Swapping nanobody residues against a YbaB/EbfC family protein

The target is a YbaB/EbfC family nucleoid-associated protein from Microbacterium.

Target sequence: MSGPGDSSGVPQPTRERLALREAQYAAARARGEEILAAQRAMDAARGTASSYLGEVTATVSARGLLTDLQITPRGAALGPRVLGRLVSTTIREALLDLEGNLIAAVDETGHSEASAALVAEVTGGLRGPLAALDDTDAARQQ

Starting nanobody, numbered sequentially along the chain: QVQLVESGGGLVQAGGSLRLSCAASGSTVKNNAMGWYRQAPGKQRELVAAIIGEDVTMYADSVKGRFTLSRDNAKNTVYLQMNSLKPEDTAVYYCNVKRGGEYWGQGTQVTVSS

Folding the sequences together gives this model.
């Protein structure tokens, strides 16, 4: 706030530079907040899936790491071959759920070039492993 | 946009047989978890049989030894052979596939008369 008599000592170009600098700081802060919101939404993303009767439930982190695997007594009673296949299939489904959730996180946080690039990097890291888990015959039929 | 079409249901006397078919489009049946569920009036939908991955099958206890699940990858179709049918098997039978979610057919009615 200019005091009386002091406003004549601040040249008009200096006031214009201060206003421009303040606008630049506000814009940079808004972009930073958008990027942080996108990062938080993507970091909070999880993938989860359950088998046919809930015998196996798997949860994966935003980076695709298995963070929880729950097997019910009925699931354990299926025997190792059936249970092993069911676990593998359920983890694959959890990763597919995660991919969908990461894409949805972009739609909720804004559409800046920086946010889109971040999501593309993270989801691109999942595409190779998901394609390897999918049948290669299905991929060739596309 | 996976689509599933069930067929092969109908009316049959106890002790008879039926073969249900589930033709898939928009996704292959190979390597996906596919199965059959049934729902009788007033009851919850229950799993009948499922095929997991290439060759692992599981069955509800009530149908073991009577029902056989098979898959024909060339026709993109899953079959449920139902033998020694009982009135308790009367239900609408639904085909299901798990691939990034669950997809269901419209159902086919099986009625077993005593």
């Amino acid at each position: 706030m200019s005091g009386p008599g002091d406003s004549s000592g601040v040249p008009q170009p200096t006031r214009e530079r201060l206003a421009l600098r303040e606008a630049q700081y506000a814009a940079a802060r808004a972009r930073g907040e958008e990027i942080l919101a996108a990062q938080r939404a993507m970091d909070a993303a999880r993938g989860t899936a359950s088998s046919y009767l809930g015998e196996v439930t798997a949860t994966v982190s935003a980076r695709g790491l298995l963070t929880d695997l729950q097997i019910t007594p009925r699931g354990a009673a299926l025997g190792p071959r059936v249970l092993g296949r069911l676990v593998s299939t359920t983890i694959r489904e959890a990763l597919l759920d995660l991919e969908g959730n990461l894409i949805a996180a972009v739609d909720e946080t804004g559409h800046s070039e920086a946010s889109a690039a971040l999501v593309a990097e993270v989801t691109g890291g999942l595409r190779g492993p998901l394609a390897a888990l999918d049948d290669t015959d299905a991929a060739r039929q596309q | 946009q996976v689509q599933l079409v069930e067929s092969g249901g109908g009316l049959v006397q106890a002790g008879g047989s039926l073969r249900l078919s589930c033709a898939a489009s928009g996704s292959t049946v190979k390597n996906n978890a596919m199965g059959w569920y049934r729902q009788a009036p007033g009851k919850q939908r229950e799993l009948v049989a499922a095929i997991i991955g290439e060759d692992v099958t599981m069955y509800a206890d009530s149908v073991k030894g009577r029902f056989t699940l098979s898959r024909d990858n060339a026709k993109n179709t899953v079959y449920l052979q139902m033998n020694s049918l009982k009135p308790e098997d009367t239900a609408v039978y639904y085909c299901n596939v798990k691939r990034g979610g669950e997809y269901w057919g419209q159902g086919t009615q099986v009625t077993v008369s005593s």

All structures and binding effects described here are computed, not measured.

Should the binder carry I52→F + V56→I, its predicted affinity holds about steady. Both swaps enlarge hydrophobic side chains in CDR2, but neither the start nor this variant can be placed reliably on the target, so there are no contacts to compare. The starting design remains the template, the best design so far and the basis for the next variant.

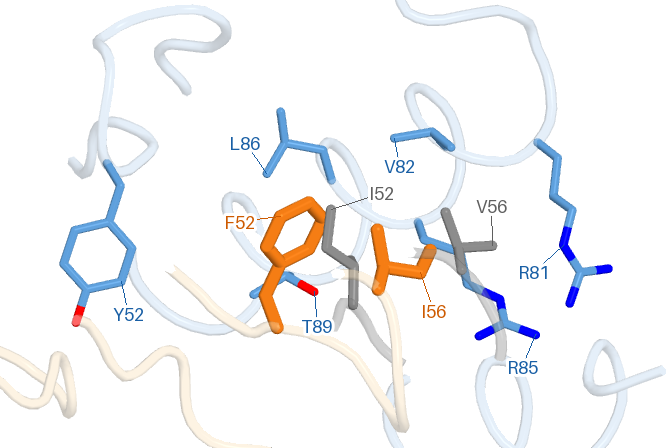
Binder swaps I52→F + V56→I near target Y52, V82, R85, L86 and T89, with old side chains gray, new ones orange and target residues blue. Throughout, dashed lines are the polar contacts of just the one model drawn; the text follows the consensus of the predictions, so the two can differ.

Variant A33→P + M58→R is predicted to behave as an improved binder, and a defined complex emerges. In CDR1, binder P33 rests against target Y52 and hydrogen-bonds to it through the backbone. In CDR2, binder R58 forms a salt bridge with target E55 and lies against target L78. Proline may stiffen its loop, while arginine supplies a charge that methionine lacks, but their effects cannot be separated here. Both enter the template.

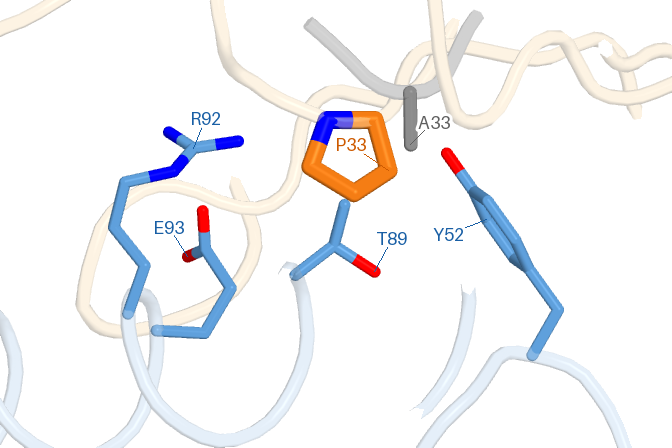
Binder swap A33→P with target Y52, T89, R92 and E93.

With G53→D + N96→G, the binder's modelled hold on the target loosens, and its placement becomes uncertain. Binder G53 only grazes target R85 and Q141 in the template, whereas N96 in CDR3 hydrogen-bonds to target Y52. Losing that amide may be costly, or aspartate may crowd position 53. Neither swap is kept.

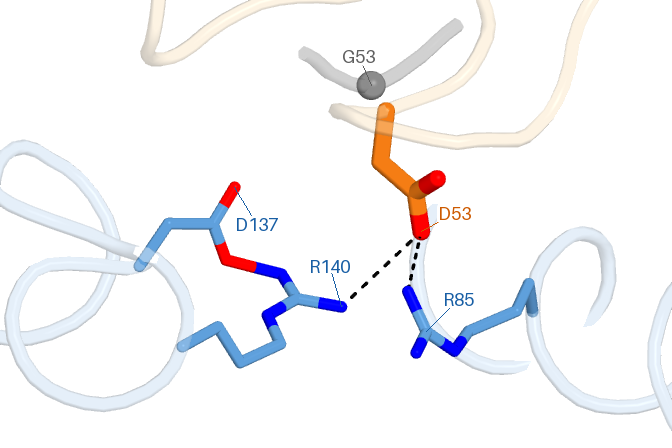
Binder swap G53→D with target R85, D137 and R140.

It seems from the prediction that V56→W + R99→T is unfavorable to binding. In the template, binder V56 leans on target R85, and the backbone of R99 in CDR3 hydrogen-bonds to target E93. The variant has no dependable fit. Threonine could in principle keep a backbone bond, so tryptophan's bulk is a plausible but unproven cause. The template stays.

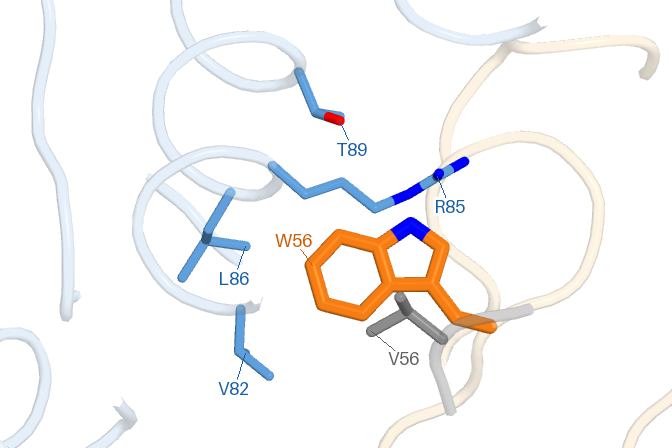
Binder swap V56→W with target V82, R85, L86 and T89.

In the E54→Q + V56→Y variant, the computed bond with the target is far weaker than in the template. Binder E54 and V56 sit against target Q141 and R85, respectively, before the swaps, and no clear arrangement survives them. Again an aromatic at 56 accompanies a loss, although removing a negative charge near the target's arginines could also matter. Both swaps are dropped.

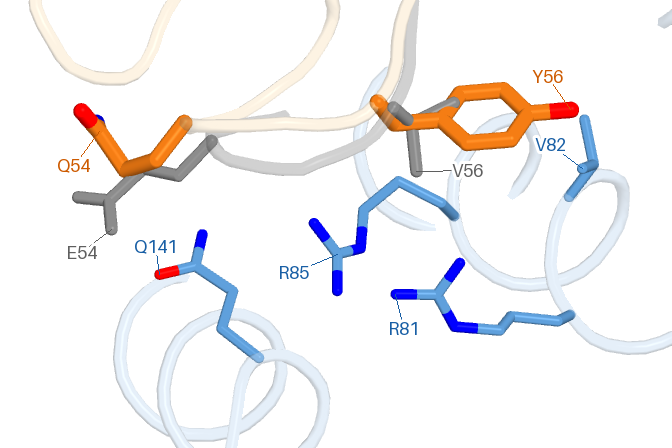
Binder swaps E54→Q + V56→Y, laid onto the template's pose, with target R81, V82, R85 and Q141.

Introduced into the template, G35→P produces a predicted loss in binding. The backbone of binder G35, at the end of CDR1, hydrogen-bonds to target Y52. Proline has no amide hydrogen and restricts backbone angles, either of which could explain why the variant no longer docks convincingly. Glycine stays.

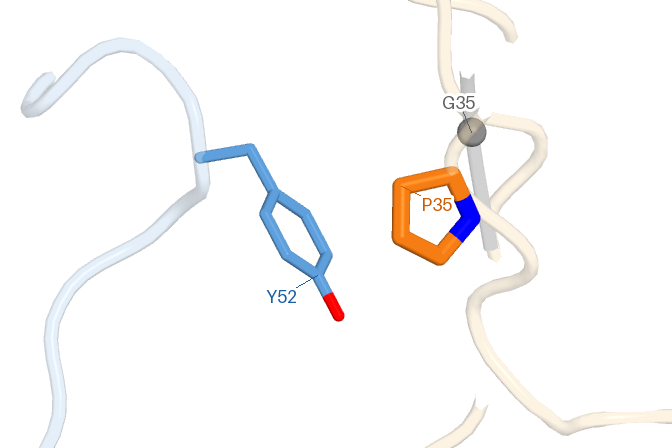
Binder swap G35→P with target Y52.

Should the binder carry E54→D + K98→R, its affinity is expected to rise. Both swaps conserve charge. The shorter binder D54 still touches target Q141. In CDR3, R98 keeps lysine's hydrogen bond to the target S50 backbone and its contact with target Y52, while giving up the one with target E93. These contacts do not explain the gain. The pair is carried forward.

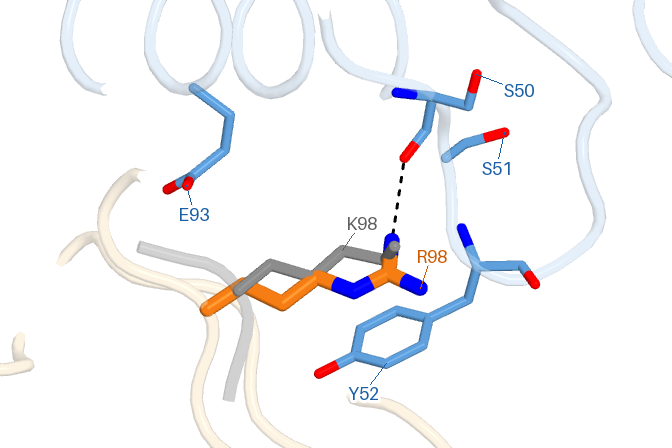
Binder swap K98→R with target S50, S51, Y52 and E93.

Variant G35→Y + R98→I is modelled as a severely compromised binder, without a trustworthy position on the target. Binder G35 and R98 both engage the target loop that carries S50 and Y52. A ring at 35 may obstruct that loop, and isoleucine's side chain cannot hydrogen-bond as arginine's does. The template is unchanged.

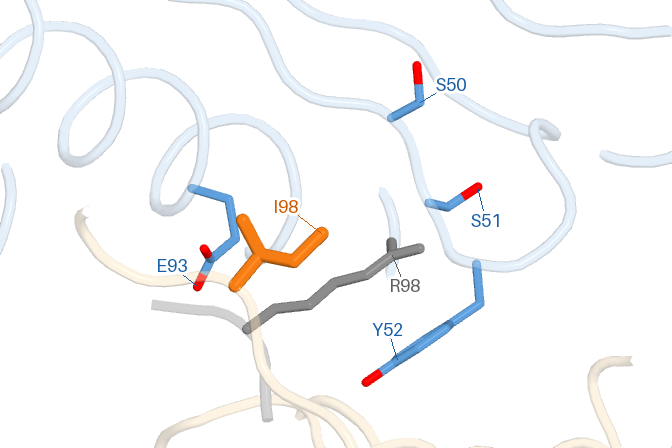
Binder swap R98→I, laid onto the template's pose, with target S50, S51, Y52 and E93.

With P33→A + R98→K, the predicted hold loosens sharply. Yet these two returns to starting residues alter few contacts: binder A33 still engages target Y52 but lacks proline's contact with target T89, and binder K98 keeps target S50 and Y52 while regaining E93. The contacts hardly account for so large a loss, though a more flexible CDR1 might contribute. P33 and R98 remain.

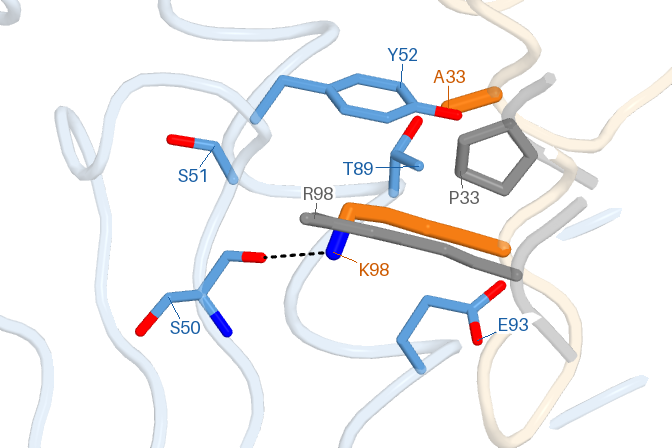
Binder swaps P33→A + R98→K with target S50, Y52, T89 and E93.

It seems that I52→Y, placed in the template, is highly favorable to predicted binding. Binder I52 touches L86 and T89 on a target helix. Tyrosine keeps these contacts, reaches target R85 and the target's own Y52, and hydrogen-bonds to the latter's backbone. A long ring with a polar tip appears well suited to linking helix and loop.

Nearby contacts adjust too. Binder D54 gains a salt bridge with target R85, binder D55 loses its bridges with target R81 and R85, and binder P33 no longer presses against target Y52. This variant becomes the template.

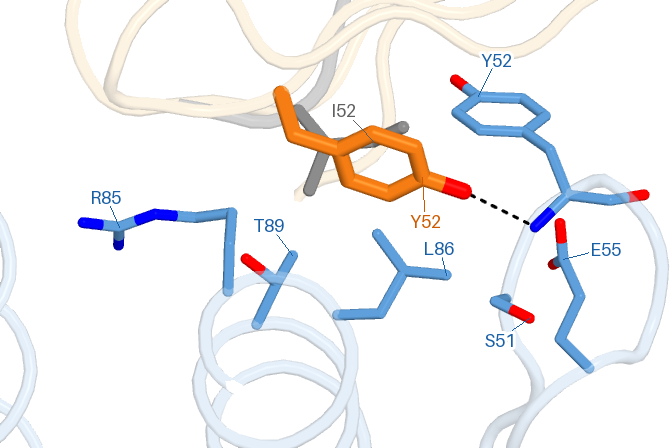
Binder swap I52→Y with target Y52, E55, R85, L86 and T89.

In the Y52→I + R98→K variant, computed binding is much weaker than in the template. Both binder positions still touch the target, but their hydrogen bonds to the backbone of target Y52 and S50 disappear. So do the links from binder N32, D54 and D61 to target R92, R85 and R74, respectively. Binder D55 recovers its salt bridges, apparently without making up the difference. Neither swap is adopted.

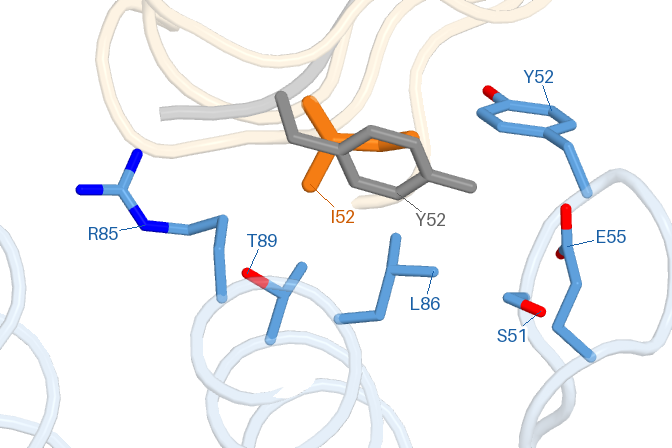
Binder swap Y52→I with target Y52, E55, R85, L86 and T89.

Introduced into the template, N31→S produces essentially no change in predicted binding. Either side chain at this CDR1 position merely brushes target R92, so there is probably little to gain or lose. The template keeps N31.

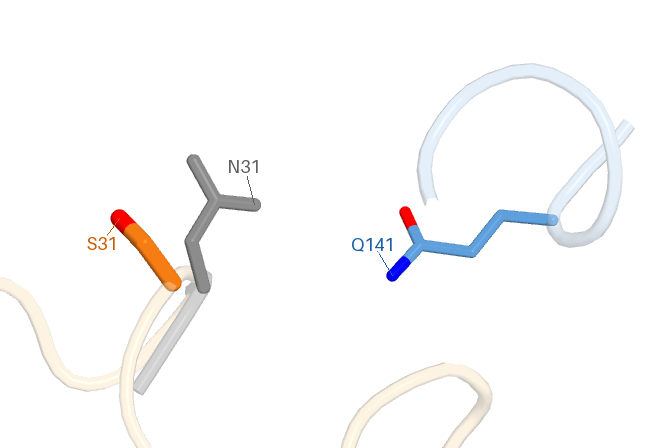
Binder swap N31→S with target Q141.

Should the binder carry M34→L, its modelled affinity stays about level. Both hydrophobic residues make only marginal contact with target Y52 from CDR1. Binder P33 gains packing against that tyrosine and binder N96 a backbone hydrogen bond to it, a reminder that added contacts need not improve a design. M34 is retained.

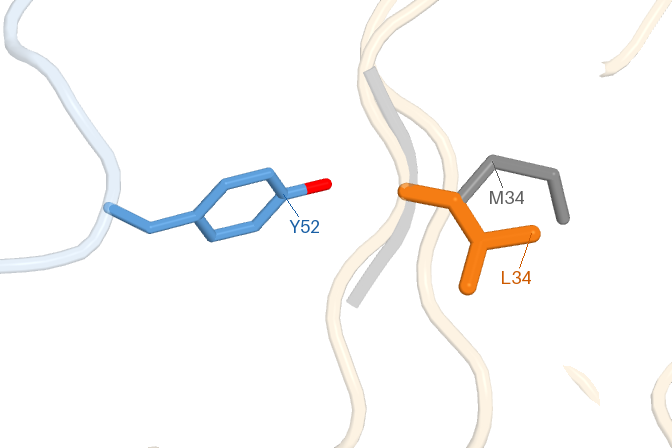
Binder swap M34→L with target Y52.

Variant D54→N + G100→F behaves in the prediction as a much poorer binder, with no well-defined complex. In the template, binder D54 forms a salt bridge with target R85 and touches R140 and Q141, while the backbone of G100 in CDR3 hydrogen-bonds to target E93. Asparagine removes the charge, and phenylalanine may disturb a loop shape that glycine allows. Either could be responsible, and both are discarded.

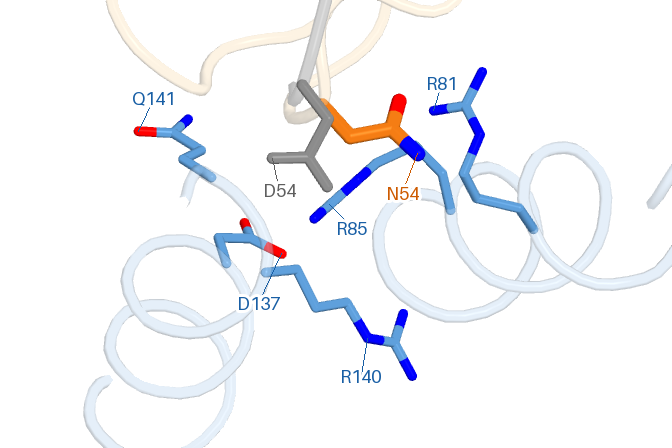
Binder swap D54→N, laid onto the template's pose, with target R81, R85, R140 and Q141.

With Y52→V, the binder's computed grip loosens. Valine still meets target R85, L86 and T89, but loses both the packing and the hydrogen bond with target Y52. Binder N32 also parts from target R92, and binder D55 replaces D54 in pairing with target R85. This single swap suggests that touching the helix is only part of tyrosine's contribution. Tyrosine stays.

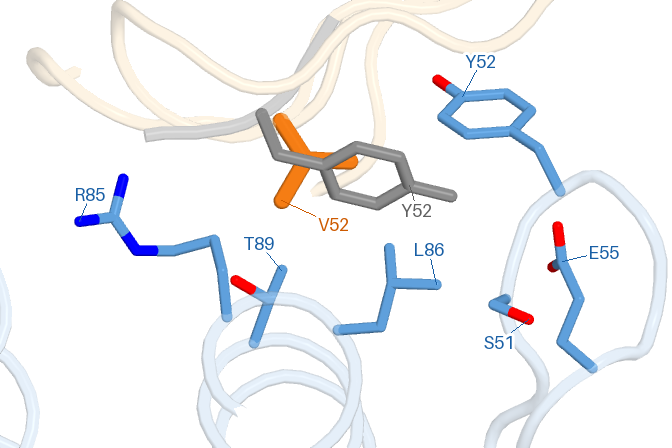
Binder swap Y52→V with target Y52, E55, R85, L86 and T89.

It seems that G53→F works against binding in the model. The backbone of binder G53 hydrogen-bonds to target R85 in the current template. Phenylalanine trades that bond for packing against target R85 and L86, and the binder shifts. Binder Y52 leaves target R85 and engages E55, while binder N32 and P33 lose contact with target R92 and E93, respectively. The ring probably fits only by displacing its neighbors, and G53 is kept.

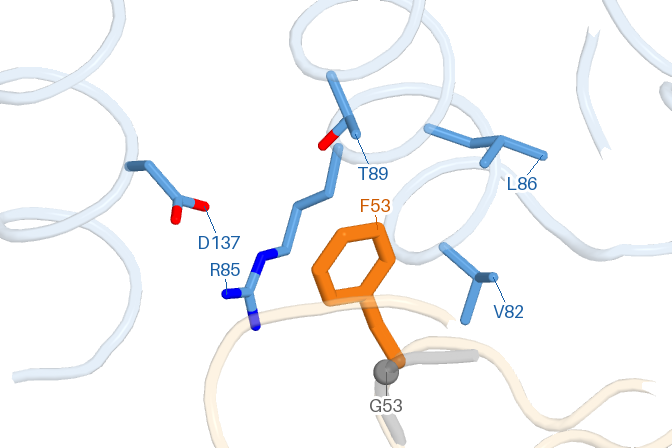
Binder swap G53→F, with the template laid onto the new pose, near target V82, R85, L86 and T89.

In the G101→Y variant, predicted binding is about as strong as in the template. Neither residue at this CDR3 position makes lasting contact with the target, which probably explains why the added bulk is tolerated. The swap is not carried forward.

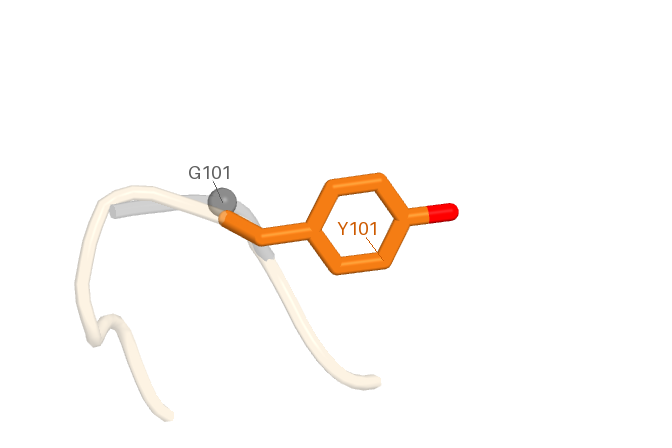
Binder swap G101→Y, with no target residue close enough to be drawn.

The best design overall carries A33→P + I52→Y + E54→D + M58→R + K98→R. It is predicted to bind far better than the start, with moderate confidence in the modelled interface.

Final sequence: QVQLVESGGGLVQAGGSLRLSCAASGSTVKNNPMGWYRQAPGKQRELVAAIYGDDVTRYADSVKGRFTLSRDNAKNTVYLQMNSLKPEDTAVYYCNVRRGGEYWGQGTQVTVSS

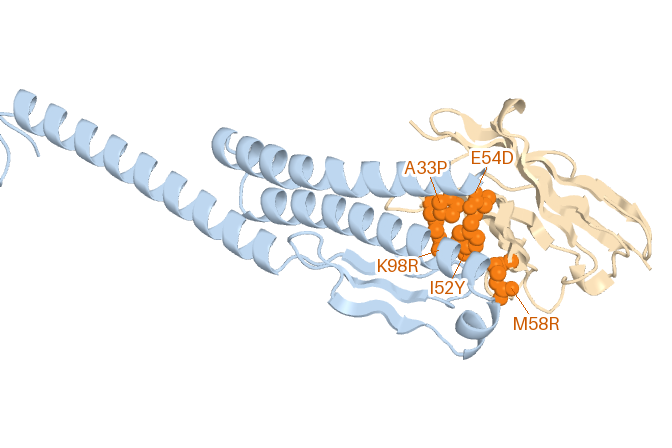
The whole final complex, with the target pale blue, the binder pale orange and side chains that differ from the start as orange spheres.

The predictions favor a binder that surrounds target Y52 while gripping the neighboring helix. Binder P33, G35, A50, N96 and R98 gather around that tyrosine, together with framework Y37 and L47. The clearest single preference is for tyrosine at binder position 52, whose ring and hydroxyl can span helix and loop. Proline at 33 and arginine at 98 are favored too, though only paired swaps support them.

Around this center, the favored design matches charges: binder D54 with target R85, binder R58 with target E55, and framework D61 with target R74, although that arginine also lies near the like-charged binder R58. Glycines at binder positions 35, 53 and 100 make backbone hydrogen bonds, while the swaps tried at 31, 34 and 101 matter little. The predictions argue against replacing G35 or G53 and against a smaller aliphatic residue at 52. More tentatively, because the swaps come in pairs, they discourage aromatics at 56 or 100, neutralizing position 54, and removing the polar side chains at 96 or 98.